Side-chain swaps in a minibinder against a Methanobrevibacter protein

The target is a C-GCAxxG-C-C family (seleno)protein from Methanobrevibacter.

Target sequence: MGKIDSKQLTDKIQNYRDNGKSCSQSVLTGICTTVDCKLSEEELLSLGKGFSGGIGGTFDEGTCGALTGAIIALGLIYPNDPKMNVALSKQLLKFFQDEFTTLQCGKLTHNGEDKTICDPCCAFIGEKFAQLYNEL

Starting binder sequence: GLDQFSEAELDRHVQAMAVRVLAEAPPRDLPAMRRVTRRRAREFREAQGLPDTPEVRDQLHRLVFRAAILRAFL

The two are predicted to dock like this:
Amino acid sequence: MGKIDSKQLTDKIQNYRDNGKSCSQSVLTGICTTVDCKLSEEELLSLGKGFSGGIGGTFDEGTCGALTGAIIALGLIYPNDPKMNVALSKQLLKFFQDEFTTLQCGKLTHNGEDKTICDPCCAFIGEKFAQLYNEL
Amino acid sequence: GLDQFSEAELDRHVQAMAVRVLAEAPPRDLPAMRRVTRRRAREFREAQGLPDTPEVRDQLHRLVFRAAILRAFL
């Protein structure tokens, strides 16, 4: 399995963000077009859309899309290794908590009123995903 | 290569190395995890007289790193 470039991945994720995609869409599609998950860009964007504004635009009631997008990506990348899916999801969650304190989209974005932290969250998850992927 | 071990033998060695990795590196410190995994795998290869080829290095590294992750987070 080839190694991926963390900067190239985070730049791709940011490009999706710059083109109006949600955190979940950007992280999921950025990862899964880099690691080739056998789904089209259109399918990946669709799969991630419901986790926008946390979950369904609720902000206060949903988890950050950067994390949920990555968790979906893990399922597509490791479809036959459920133990690894669970372990890596927990590891990414703990990395996110260590860096940003909360998982809640509403707390991170002041209920959607201040989304400036969203791009850093996506970049952080992209970086941590690349670091983990390259060791497995 | 690693095919000199039965599946059960290899698993015992991999698990023992994973325990050592977690004793020496916090699982939330990926550079440390990578570094200690590489060191413990190298020591095992040398002790067992295993070939120092990319194939053996990569295979053993991935097995030990995976085992450490599973122990820490599963």

All structures and binding changes described here are computational predictions, not experimental observations.

Problem: The binder's His61, in its third helix, hydrogen-bonds to the target's Glu135. How does H61R compare with the starting design, the first incumbent?

Solution: The mutant ranks far worse and has no reliable bound pose. Arginine could pair with glutamate, but it may be too long to reproduce histidine's hydrogen bond.

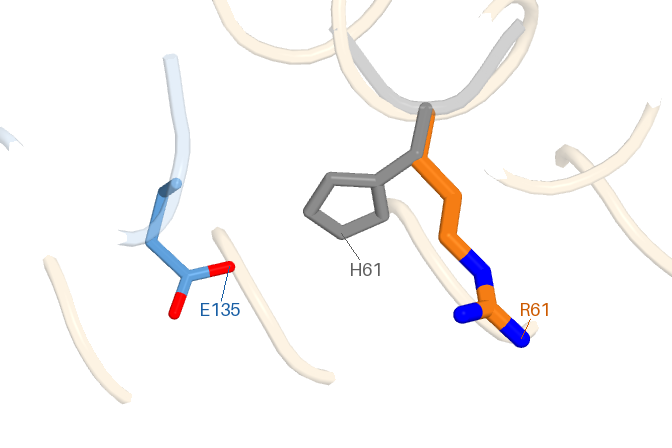
H61R by target Glu135, overlaid on the earlier pose, with the old side chain gray, the new one orange and target residues blue. In every panel, a dashed line is a polar contact in that particular model; the text goes by what most predictions agree on, which may be fewer bonds.

Problem: In the same helix, Ile69 grazes target Met84, Ala87, Leu88 and Gln91, while Phe73 rests on target Ala87, Lys90 and Gln91. What do I69T and F73Y do together?

Solution: They are predicted to be strongly deleterious, leaving the binder's placement uncertain. Both add a hydroxyl, which could be costly to bury, but their effects cannot be separated.

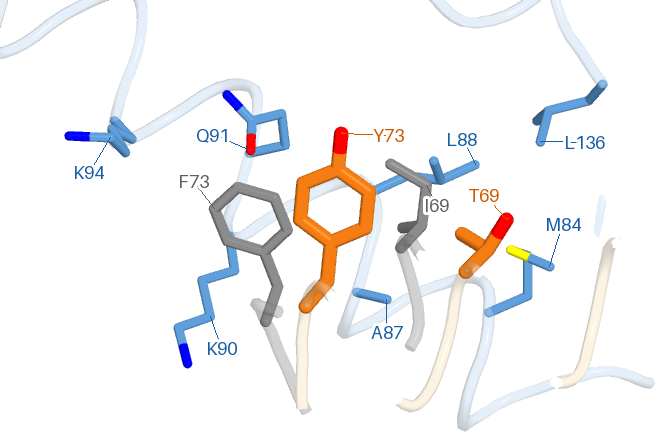
I69T and F73Y with target Met84, Ala87, Leu88, Lys90 and Gln91.

Problem: Arg66, also in the third helix, forms a salt bridge with target Asp81 and lies against target Met84. What happens when R66N accompanies H61R, at the Glu135 contact?

Solution: This mutant ranks far worse, with no dependable pose. Asparagine cannot form the salt bridge, but H61R is damaging alone, so the cost of R66N is unknown.

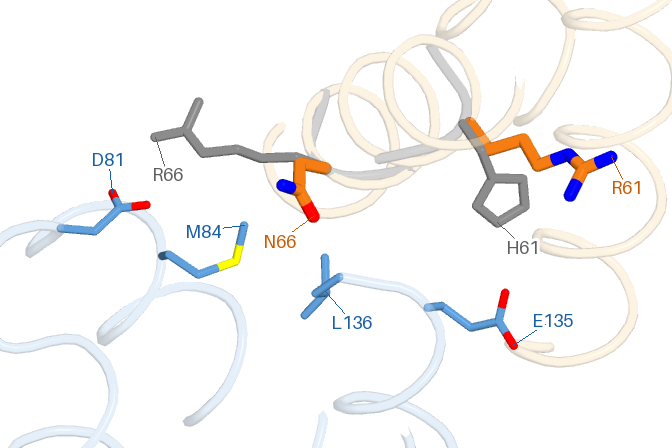
R66N and H61R, overlaid on the earlier pose, with target Asp81, Met84 and Glu135.

Problem: Leu30, in the binder's second helix, nestles against target Phe95, Gln131 and Leu132. How does L30Y fare alongside R66K, at the Asp81 salt bridge?

Solution: The pair is predicted to be very deleterious, and no clear complex emerges. Tyrosine may not fit leucine's space, or lysine may keep the charge yet lose arginine's reach.

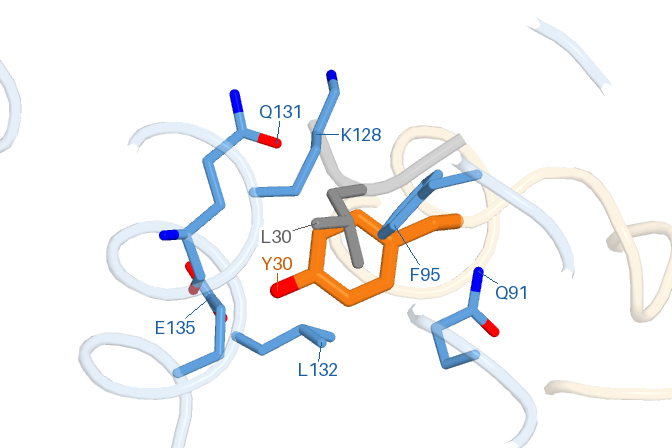
L30Y with target Phe95, Gln131 and Leu132.

Problem: The binder's loop residue Arg28 touches target Lys94, Phe95 and Asp98. It makes a salt bridge with Asp98 but brings positive charge close to Lys94. What does R28L do?

Solution: It ranks far worse and cannot be placed with confidence. Leucine removes both the attraction and the repulsion, and its short, branched shape may fit this surface poorly.

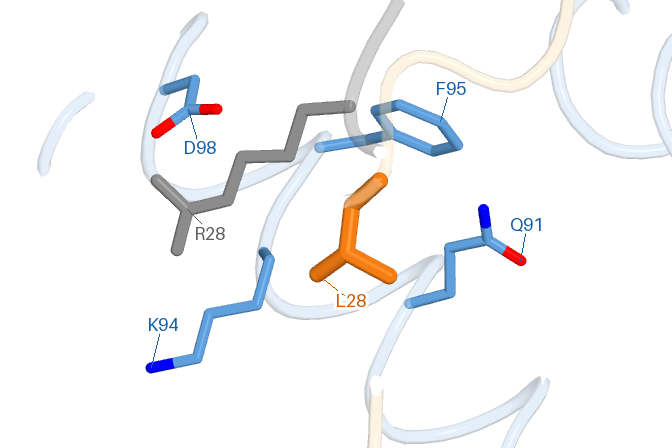
R28L, overlaid on the earlier pose, with target Lys94, Phe95 and Asp98.

Problem: Arg62, in the third helix, leans on the target's terminal Leu136. What is the effect of R62M?

Solution: The swap is predicted to be strongly deleterious, with no settled pose. Methionine ought to suit a leucine neighbour, so that contact does not explain the loss.

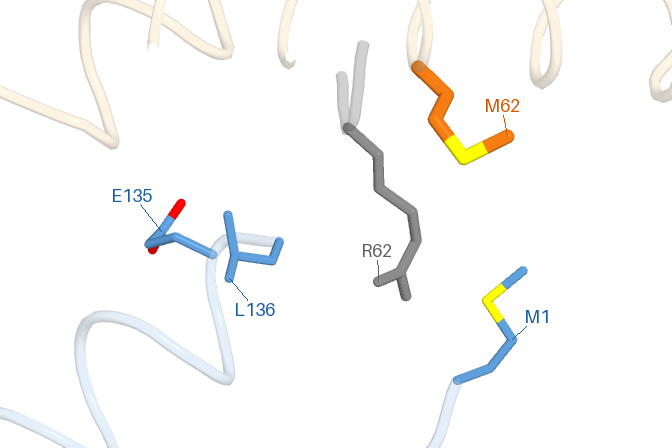
R62M with target Glu135 and Leu136.

Problem: Leu70, further along that helix, touches target Lys83. How does L70M do with R62Q, at the Leu136 contact?

Solution: The mutant ranks far below the incumbent, and its binding mode is unresolved. It again removes the charge at position 62, though the more flexible methionine at 70 could also contribute.

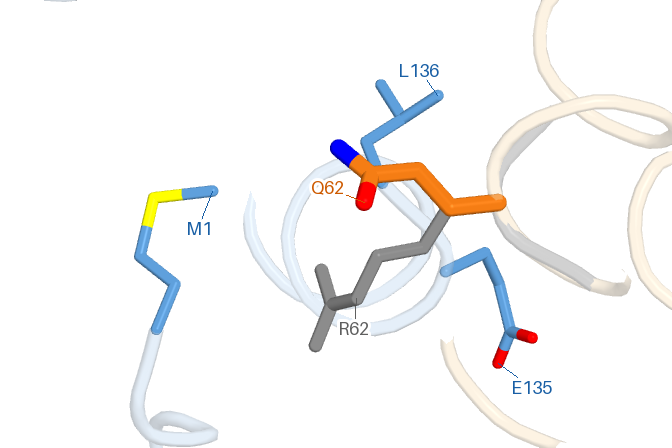
R62Q, overlaid on the earlier pose, with target Glu135 and Leu136.

Problem: Leu74, the binder's last residue, sits against target Lys83 and Val86. What comes of L74Y?

Solution: It is predicted to be beneficial, and the mutant becomes the incumbent. Tyr74 keeps both partners, while His61 now also packs against target Glu135 and Ile69 against target Met84. The broad ring probably covers the valine and the lysine's hydrocarbon stem better, steadying the helix on the target.

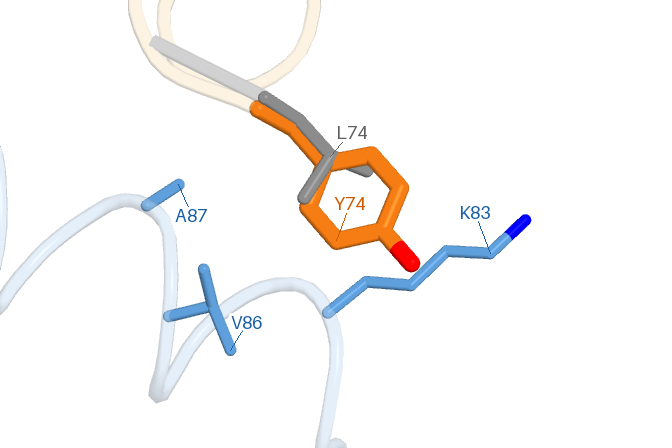
L74Y with target Lys83, Val86 and Ala87.

Problem: With Tyr74 in place, how does L30I fare at the leucine touching target Phe95, Gln131 and Leu132?

Solution: It ranks far worse, without a trustworthy pose. Isoleucine is just as large and greasy but branches nearer the backbone, which suggests that shape matters to this patch or to the binder's helix.

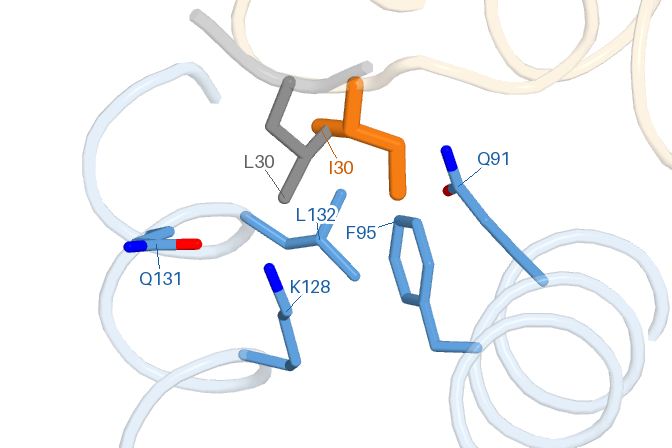
L30I, overlaid on the earlier pose, with target Phe95, Gln131 and Leu132.

Problem: The binder's loop residue Asp29 has no lasting contact with the target. What happens when D29N joins L30I, at the Phe95 patch?

Solution: The combination is predicted to be highly deleterious, and the pose stays uncertain. L30I alone is enough for such a loss, and removing the neighbouring charge does not rescue it.

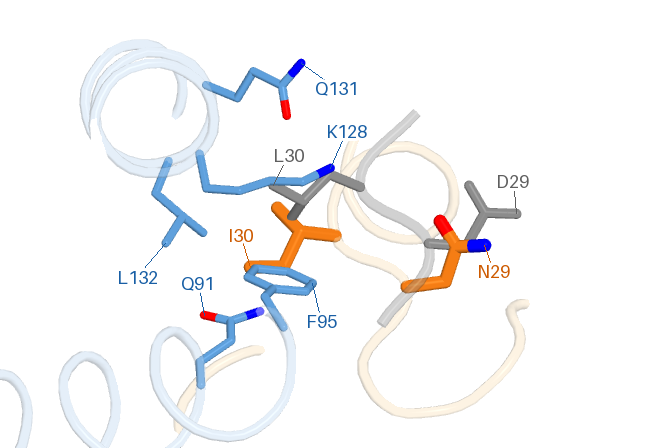
L30I and D29N, overlaid on the earlier pose, with target Phe95, Gln131 and Leu132.

Problem: Arg28 lies across target Lys94, Phe95 and Asp98, while Asp29 has no steady partner. How do R28M and D29N fare together?

Solution: The mutant ranks far better and takes over as the incumbent. Met28 packs against Lys94 and Phe95, giving up the Asp98 salt bridge but also the repulsion from Lys94, which the binder's Phe73 now touches too. Asn29 still has no regular target contact. A slender, neutral side chain at 28 plausibly suits this surface, though this mutant alone cannot divide the credit.

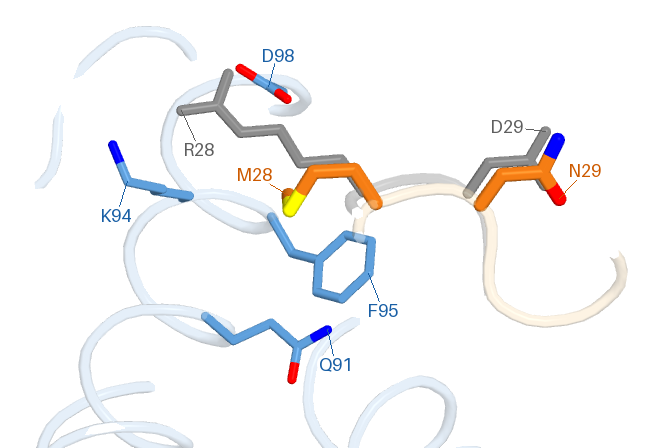
R28M and D29N with target Lys94, Phe95 and Asp98.

Problem: The incumbent now carries Met28, Asn29 and Tyr74. What does R62S do at the contact with target Leu136?

Solution: It is predicted to be strongly deleterious, and no convincing pose remains. Serine is probably too short for the contact, but long methionine also ranks poorly, so arginine's charge may matter in a way the contacts do not show.

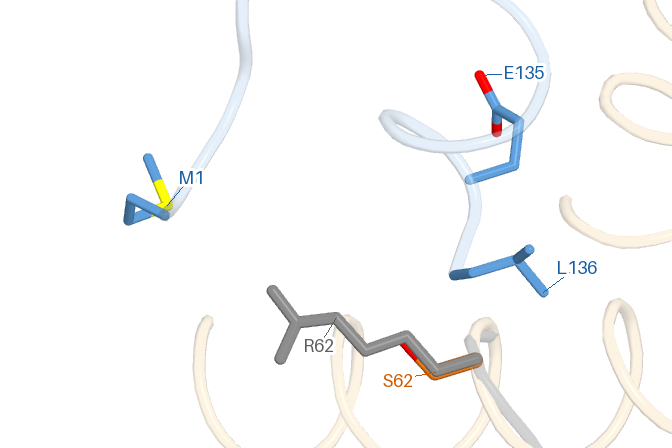
R62S, overlaid on the earlier pose, with target Glu135 and Leu136.

Problem: Tyr74 covers target Lys83 and Val86. How does the reversal Y74L fare in this background?

Solution: It ranks far worse and loses the well-defined pose. Leucine can reach the same partners, as in the starting design, so the ring's larger surface may be what counts.

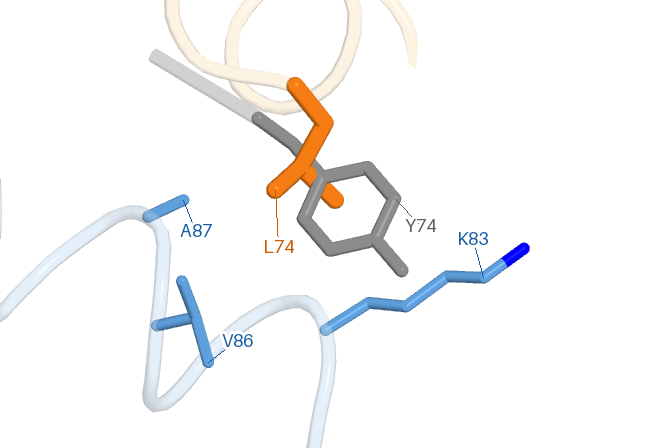
Y74L with target Lys83, Val86 and Ala87.

Problem: His61 both hydrogen-bonds to and packs against target Glu135. What follows from H61L?

Solution: The predicted effect is very deleterious, with the binder's position left in doubt. Leucine has similar bulk but cannot make the hydrogen bond. Taken with H61R, this suggests that the site needs both compactness and polarity.

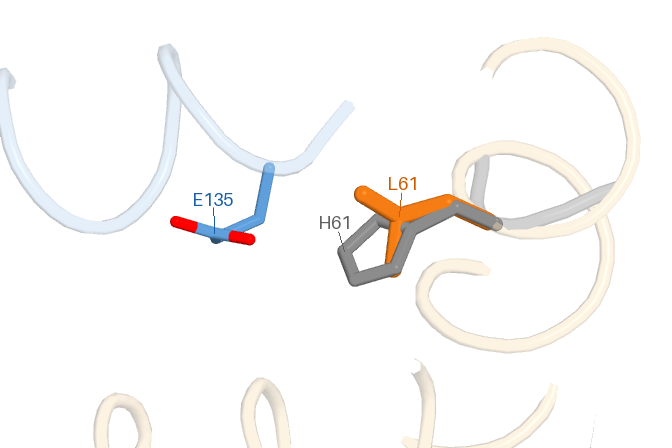
H61L, overlaid on the earlier pose, with target Glu135.

Problem: Arg66 contacts target Asp81 and Met84. Phe73 lies on target Ala87, Lys90, Gln91 and Lys94, with a backbone hydrogen bond to Lys90. What do R66K and F73Y do?

Solution: Conservative as they look, the mutant ranks far worse and yields no firm pose. Lysine may bridge to Asp81 less well, or the added hydroxyl may crowd the target helix. Neither swap is tested alone.

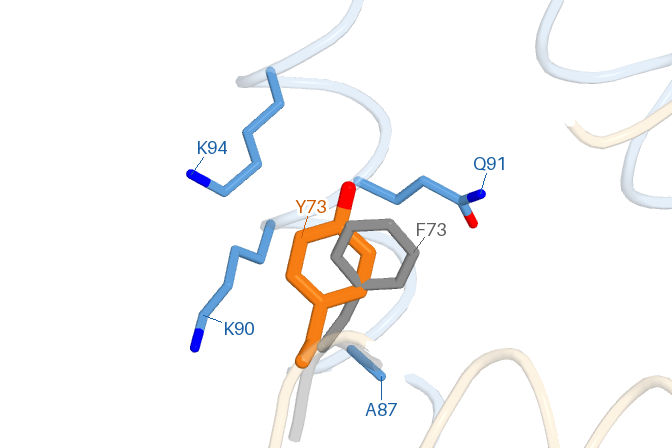
F73Y, overlaid on the earlier pose, with target Ala87, Lys90, Gln91 and Lys94.

Problem: Leu70 now touches target Lys83 and Met84. How does L70R fare with F73Q, at the contact around target Ala87?

Solution: The pair is predicted to be severely deleterious, with no reliable complex. Arginine would put positive charge beside Lys83, and glutamine gives up the aromatic face. Either could be responsible.

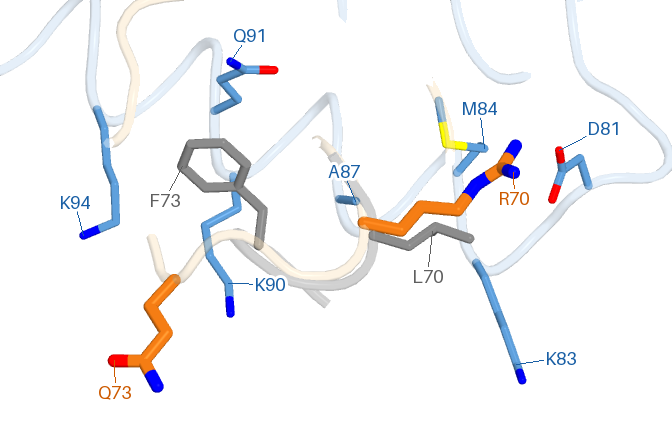
L70R and F73Q, overlaid on the earlier pose, with target Lys83, Met84, Ala87 and Lys90.

Problem: Met28 rests on target Lys94 and Phe95. What does M28R do with Asn29 retained?

Solution: It ranks far worse. Arg28 regains the salt bridge to target Asp98, and Ile69 picks up target Leu88 and Leu136, but the positive charge is back beside Lys94. That repulsion plausibly outweighs the added contacts. The reversal shows that the predicted gain depends on Met28, while the value of Asn29 remains open.

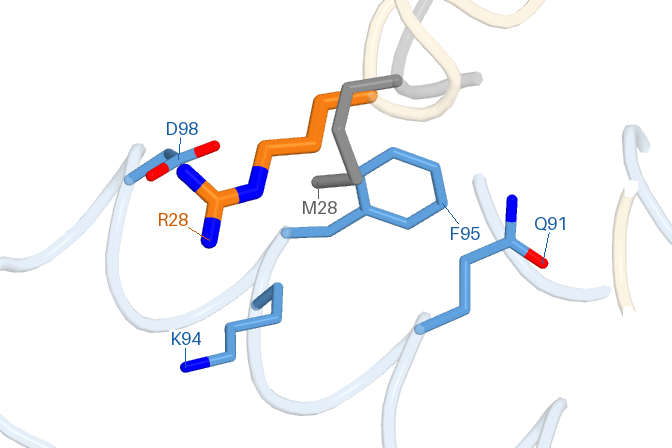
M28R with target Lys94, Phe95 and Asp98.

The best design carries R28M, D29N and L74Y. It ranks far better than the start and has a confidently predicted interface.

Final binder sequence: GLDQFSEAELDRHVQAMAVRVLAEAPPMNLPAMRRVTRRRAREFREAQGLPDTPEVRDQLHRLVFRAAILRAFY

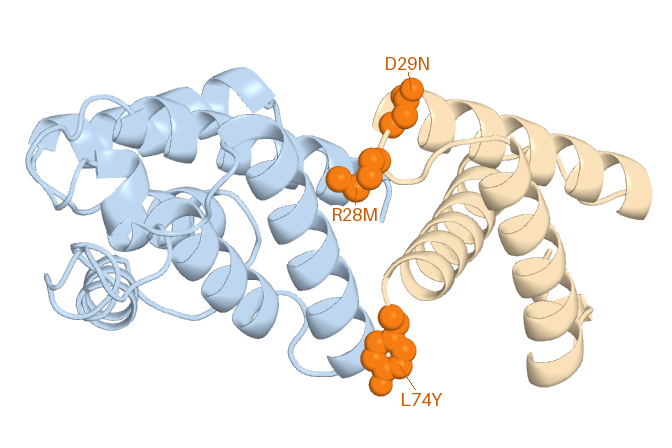
The final complex, with the target pale blue, the binder pale orange and the changed side chains as orange spheres.

Against this target, the predictions favor a flexible, neutral methionine at binder position 28, over target Lys94 and Phe95, and a tyrosine ring at 74, over target Lys83 and Val86. They also favor Leu30 against target Phe95, Gln131 and Leu132, a compact hydrogen-bonding His61 at target Glu135, and Arg62 beside target Leu136.

The Arg66 salt bridge to target Asp81 and the nonpolar Ile69, Leu70 and Phe73 along the target helix appear worth keeping, although they are only changed in pairs of swaps. Binder Pro27, Arg34 and Phe65 also make contacts but are untested.

The predictions disfavor arginine or leucine at 28, leucine at 74 and uncharged replacements at 62. They also warn against assuming that a similar side chain will serve, since even isoleucine for leucine at 30 is predicted to be very costly.